# A minibinder against a Ger(x)C spore germination domain

The binder covers an exposed strand of the target, the adjoining hydrophobic surface between sheet and helices, and a charged rim. The target is the C-terminal domain of a Ger(x)C family protein from Bacillaceae.

Target sequence: MVSTSWEKEKKAIAYKVMRQKTKVSATLTNGKPKLSISTRAEGDIAEVKVPVDLTDPHVIKKIEKELEKEIKSEIEKAVQQAQKDKSDIFGFGEVVHRTDPKAWKKIEKEWDDRTFAELDVDVKVEALIRRTGLVNNSLHTTLKKEGE

Starting binder: SKRERLEALKKRAEELAEKHGSELAKQHAEEIEEILKIDEDDPEFDEEADQGIINYGISEALFDENGVLILNSN

Predicted starting complex, target first:
Amino acid sequence: MVSTSWEKEKKAIAYKVMRQKTKVSATLTNGKPKLSISTRAEGDIAEVKVPVDLTDPHVIKKIEKELEKEIKSEIEKAVQQAQKDKSDIFGFGEVVHRTDPKAWKKIEKEWDDRTFAELDVDVKVEALIRRTGLVNNSLHTTLKKEGE
Amino acid sequence: SKRERLEALKKRAEELAEKHGSELAKQHAEEIEEILKIDEDDPEFDEEADQGIINYGISEALFDENGVLILNSN
């Protein structure tokens, strides 16, 4: 489907994050680590360039689900890029080390080049929209008046 | 050292908070400052430091200098 010029020139929805928390844990099976990343973001809708009704809680929930998908994708891309570069810039190795020091001794010498590069990483994301009061959207204003 | 890494990240976060008004960067700087109060010999320090370094790195991967992520329309 053809995108309009506003999509090509401007981003659709700006999400300004006020707080982000990420927890990382590791499990090891037969000395092979697997990582679980759990991220929670809380933020505001700062700008909207599409016609959406931000007073409708179903719309808000839909945007939250889209944010969760996008954040998950961005984390996965960042992890995959670090794995491709063979450089554990996040420090996941320290989590594995703390989780199972014996297993760590066997993999530590080639952590960046082998184990980290091939690491199985599961990502879960929760995103919350706290406020929409900074959004200037004429469709939003029109819908609010009509909705009583 | 982990302490040195945390101090560098705190300085970067403080610069972003001041230059761009990023509330996210301000929250990170405050979190790191609390971690730095933990005695380096305390076992809790290593875990909190690792978590703080990861947390900041994830933010840098996700959000711009203003703490903003753009969701494109579908």

None of these binders has been made or assayed; structures and outcomes alike are computed. Each step mutates the parent, the best binder so far.

## The third helix and its surroundings

What does Lys2Ile + Ile58Thr + Asn66His do to the starting binder?

Prediction: Computed binding goes down sharply, with no reliable complex. In the parent, Lys2 pairs with target Glu94, and Ile58 rests against target Thr22, Ile75 and Phe90. Losing either the charge or the hydrophobic bulk could be responsible.

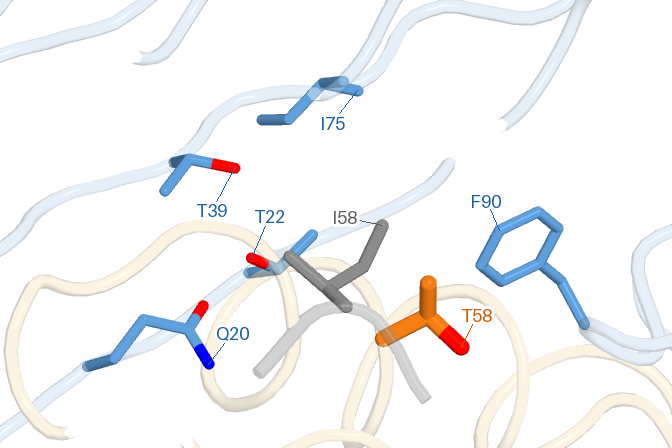
Ile58Thr on the parent's pose near target Thr22, Ile75 and Phe90, with the old side chain gray, the new orange and the target blue. In every panel, a dashed line is a polar contact in that particular model; a bond that most other predictions lack is treated as absent in the text.

Can the loop after this helix take Phe63His?

Prediction: The variant is predicted to bind more weakly. Phenylalanine covers target Val17 and Gln20; the more polar histidine makes no lasting contact. Binder Asn55 and Ser59 also lose hydrogen bonds to Gln20, suggesting that the phenyl ring steadies them.

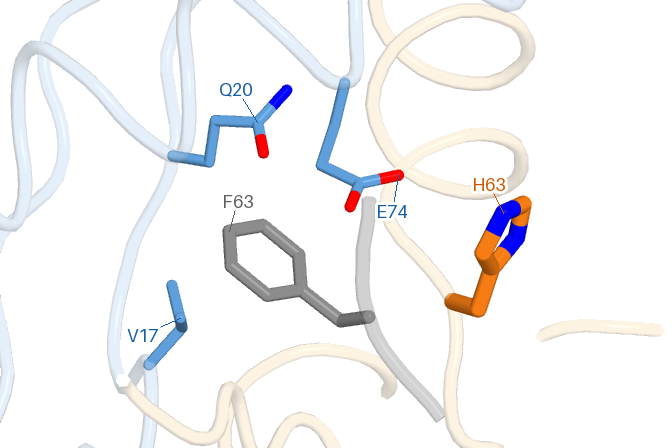
Phe63His with target Val17 and Gln20.

How does Asn55Arg fare?

Prediction: It comes out behind. Arginine keeps a hydrogen bond to the target's Thr22 backbone but gives up those to Gln20. It also brings positive charge near target Lys21, which may add to the cost.

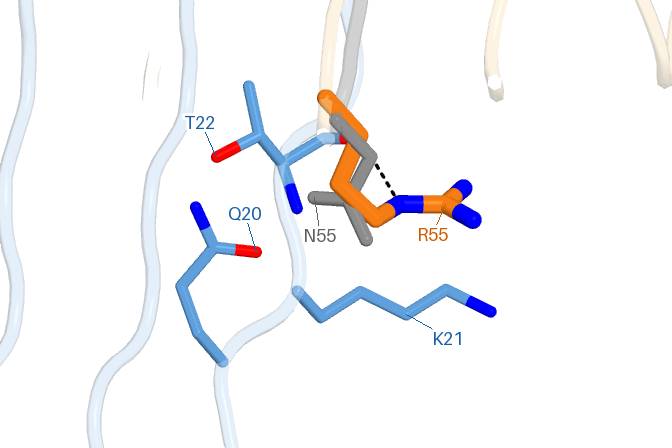
Asn55Arg with target Gln20, Lys21 and Thr22.

What about Leu24Arg + Gln51Tyr + Asn74Leu?

Prediction: Binding is far less likely, by the model, which cannot place the binder convincingly. Leu24 lies against target Val17 and Arg19, where arginine might be repelled. The other two positions only graze the target, but cannot be ruled out.

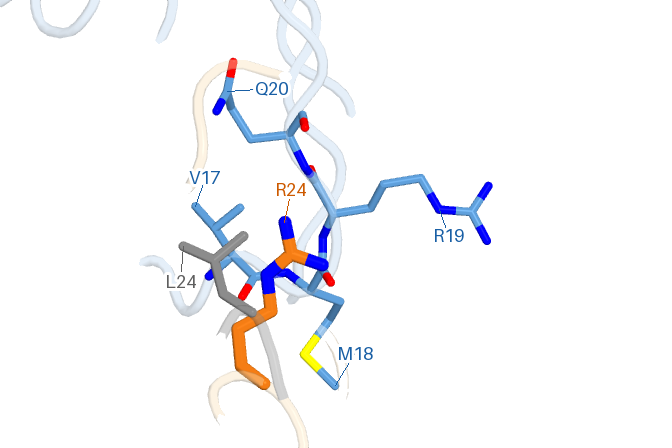
Leu24Arg on the parent's pose, with target Val17 and Arg19.

Does Ile54Asn, in the third helix, help or hurt?

Prediction: It is predicted to diminish binding greatly. Isoleucine contacts target Val24 and Phe92. Asparagine keeps Val24 and hydrogen-bonds to the target's Phe90 backbone, but loses Phe92. The new bond apparently cannot repay the lost hydrophobic contact.

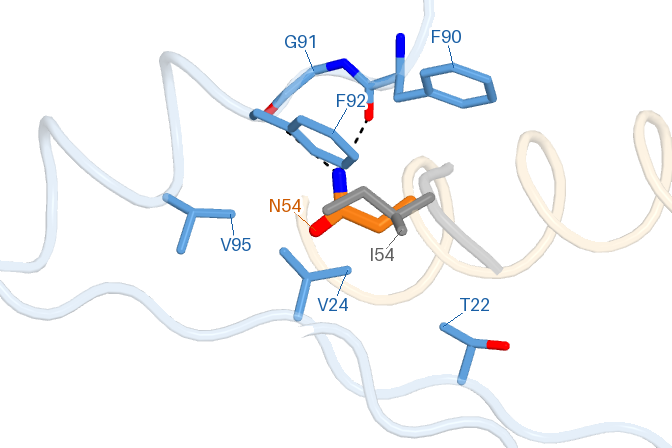
Ile54Asn with target Val24, Phe90 and Phe92.

What follows from Asp50Gln + Ile58Asn + Leu62Met?

Prediction: Computed binding falls steeply, and no dependable arrangement emerges. The mutations remove Asp50's salt bridge to target Arg98, make position 58 polar again, and replace a leucine lying against target Ile71, Glu74 and Ile75. Their effects cannot be separated.

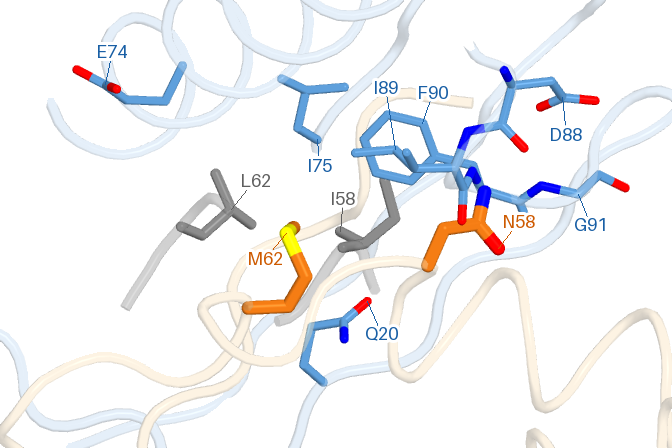
Ile58Asn + Leu62Met on the parent's pose, near target Glu74, Ile75 and Phe90.

And Asn55Gln, which adds a single methylene?

Prediction: It is predicted to bind more weakly. Like arginine, glutamine reaches the target's Thr22 backbone but loses the hydrogen bonds to Gln20. Since it is uncharged, length probably matters here in its own right.

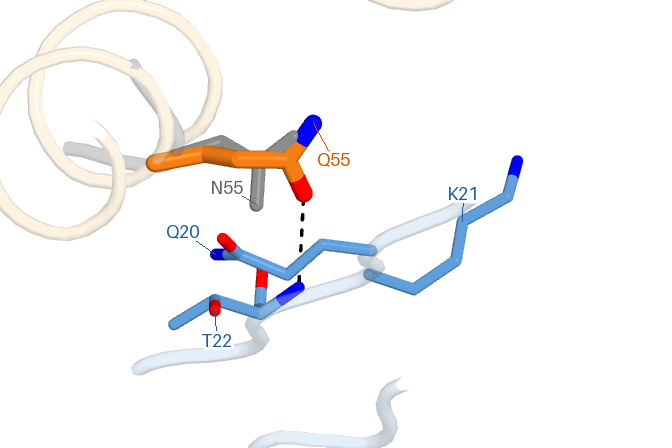
Asn55Gln with target Gln20, Lys21 and Thr22.

## Where the helices meet the target's sheet and helices

How does Leu24Phe + Glu31Lys + Phe63Leu compare with the parent?

Prediction: It comes out far behind, without a credible binding mode. Lysine replaces the glutamate paired with target Lys21, while both residues covering target Val17 change shape. Any of these could contribute.

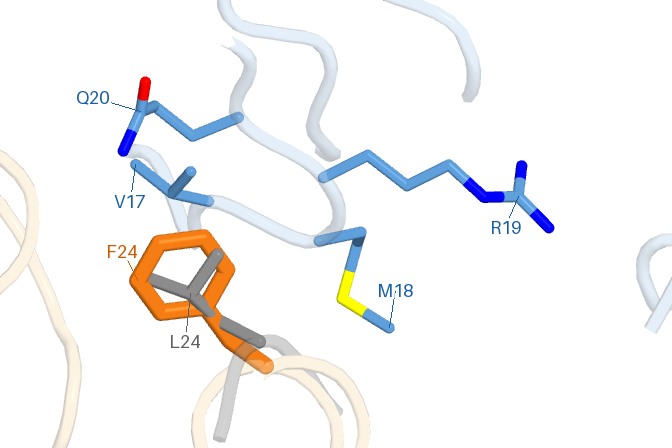
Leu24Phe with target Val17, Met18 and Arg19.

What happens with Ala61Val in the third helix?

Prediction: Computed binding goes up. Alanine scarcely reaches target Ala78, whereas valine meets both Ala78 and Phe90, probably filling spare hydrophobic space. Binder Leu62's contact with target Glu74 and Asn55's backbone bond to target Gln20 lapse, but this variant becomes the parent.

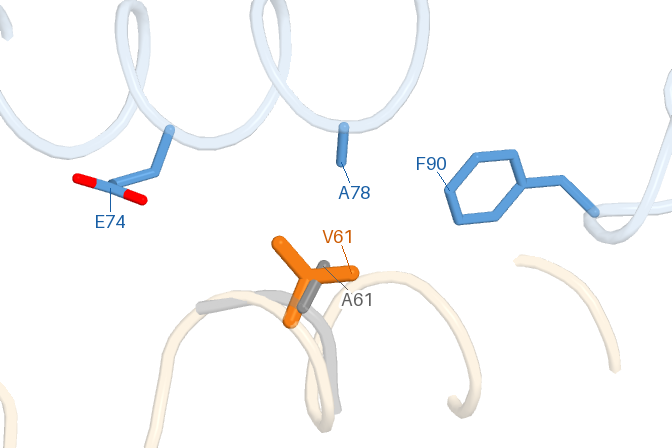
Ala61Val with target Ala78 and Phe90.

With Val61 in place, what does Leu24Phe + Ser59His + Asn72Ser do?

Prediction: The model makes it much less likely to bind. Phenylalanine only brushes target Val17 and Met18, where leucine sat against Val17, Arg19 and Gln20. Histidine loses serine's hydrogen bond to Gln20, and position 72 stays peripheral. The larger rings may fit poorly, though neither is tried alone.

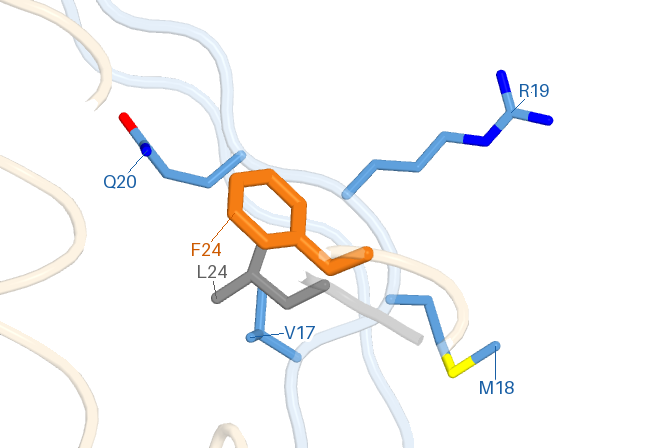
Leu24Phe with target Val17, Arg19 and Gln20.

What of Gln51Met + Val61Ala + Leu69Asp?

Prediction: Computed binding drops a long way, and the binder shifts. Methionine loses glutamine's hydrogen bond to the target's Val24 backbone, and alanine gives up Phe90. Aspartate loses leucine's backbone pairing with target Tyr15 and its contact with Ile71. A charge plausibly suits this hydrophobic site badly, but all three may contribute.

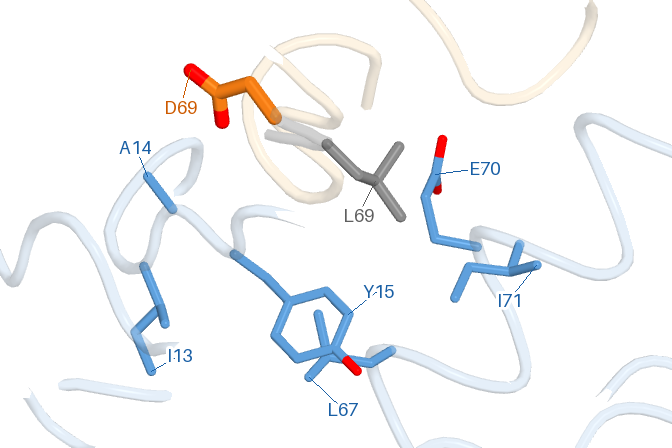
Leu69Asp with target Tyr15 and Ile71.

Does Gln27His, in the second helix, make a difference?

Prediction: Computed binding is essentially unchanged. Histidine lies against target Arg19 as glutamine does, and adds a hydrogen bond to it. The contacts do not explain why this brings no gain. The parent keeps Gln27.

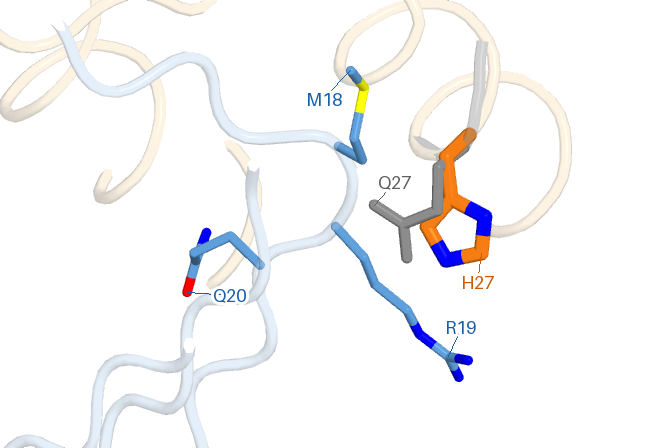
Gln27His with target Arg19.

## The binder's strand and the adjoining helix

Where does Asn55Thr + Leu62Tyr + Leu69Tyr land?

Prediction: It lands far behind, with no trustworthy complex. Both leucines contact target Ile71, and tyrosines may crowd that space. Threonine also replaces the asparagine bonded to target Gln20 and Thr22, so the cause is unresolved.

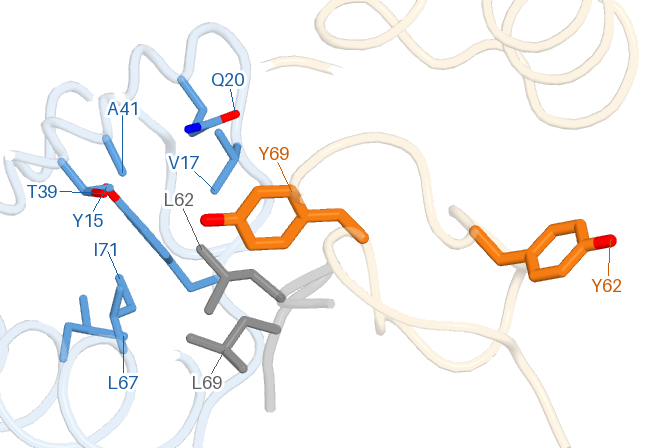
Leu62Tyr + Leu69Tyr on the parent's pose, near target Tyr15, Leu67 and Ile71.

What does Leu62Glu do alone?

Prediction: It is predicted to diminish binding severely, leaving the binder's placement uncertain. Leucine sits against target Ile71 and Ile75. A carboxylate there would probably shed water without finding a partner.

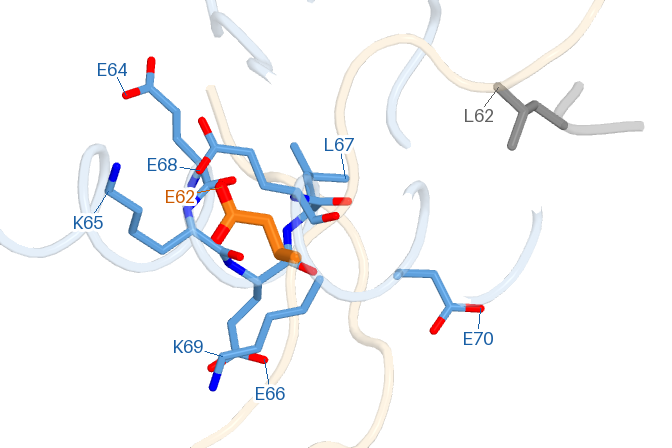
Leu62Glu on the parent's pose, with target residues Glu64 to Glu70.

How does the strand respond to Leu71Pro?

Prediction: The variant is predicted to bind more weakly. Leucine pairs its backbone with target Ile13 and contacts Glu66, Leu67 and Glu70. Proline, which has no backbone NH, loses the pairing and merely skims target Lys11 and Glu70. Both losses probably matter.

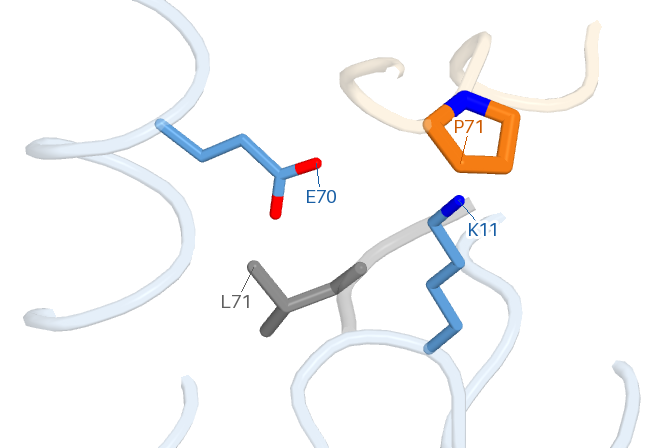
Leu71Pro with target Lys11 and Glu70, the parent laid onto the new pose.

What results from Gln27His + Gly57Ala + Ser73Gln?

Prediction: It is predicted to bind more tightly and becomes the parent. His27 stays against target Arg19, and Ala57 meets Phe90, which glycine hardly reached. Unlike the loosely touching serine, Gln73 pairs its backbone with target Lys11, contacts Ile13 and hydrogen-bonds to Glu66. Since Gln27His alone is neutral, the gain likely comes from one or both of the others.

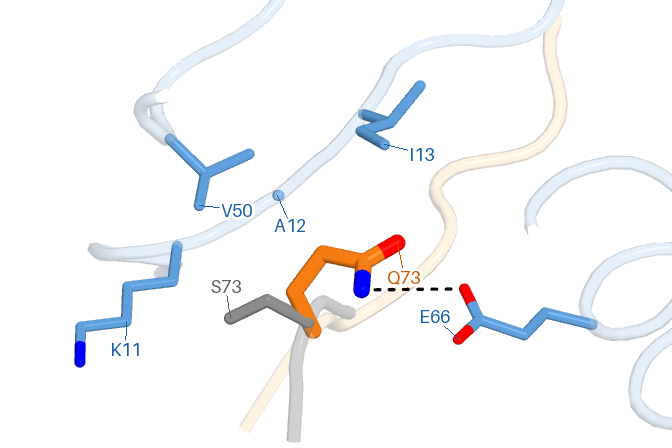
Ser73Gln with target Lys11, Ile13 and Glu66.

On this parent, what does Leu24Tyr + Glu47Arg + Leu71His do?

Prediction: Computed binding goes down heavily. Tyr24 keeps leucine's contacts, and Arg47 still touches target Arg98, now with like charge. His71 hydrogen-bonds to target Glu70 and the Ile13 backbone but leaves Glu66 and Leu67, while binder Gln73 loses its pairing with target Lys11. A loosened strand and charge repulsion are both plausible causes.

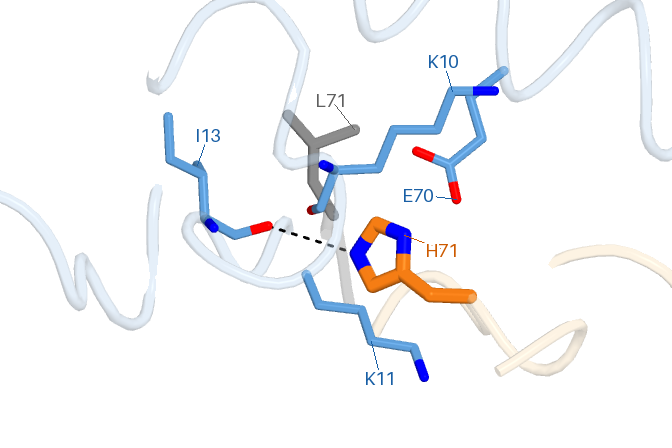
Leu71His with target Lys11, Ile13 and Glu70, the parent laid onto the new pose.

## The interface as a whole

The best design carries Gln27His + Gly57Ala + Ala61Val + Ser73Gln. It is predicted to bind much more tightly than the start, with a confidently modelled interface.

Its sequence: SKRERLEALKKRAEELAEKHGSELAKHHAEEIEEILKIDEDDPEFDEEADQGIINYAISEVLFDENGVLILNQN

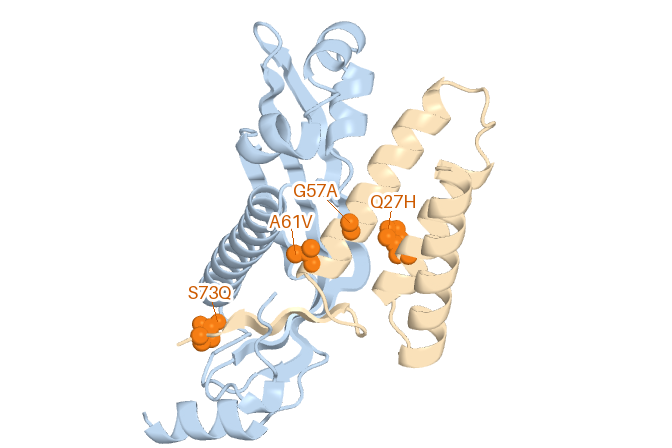
The final complex, target pale blue and binder pale orange, with side chains that differ from the start as orange spheres.

The predictions favor an aliphatic face on the binder's third helix: Ile54, Ile58, Val61 and Leu62 against target Val24, Phe92, Phe90, Ala78, Ile75 and Ile71, perhaps helped by Ala57. Around target Gln20, they favor the short polar Asn55 and the phenyl ring of Phe63.

They also favor a binder strand paired with target Val17, Tyr15, Ile13 and Lys11, carrying leucines at 69 and 71 and probably glutamine at 73. Support for Ile58, Leu69, Leu24, Ser59 and the binder's salt bridges from Lys2, Glu31 and Asp50 comes only from combined mutations.

The predictions argue against polar or charged side chains at 54 and 62, longer ones at 55, histidine at 63 and proline at 71. An extra hydrogen bond does not appear to make up for lost hydrophobic contact.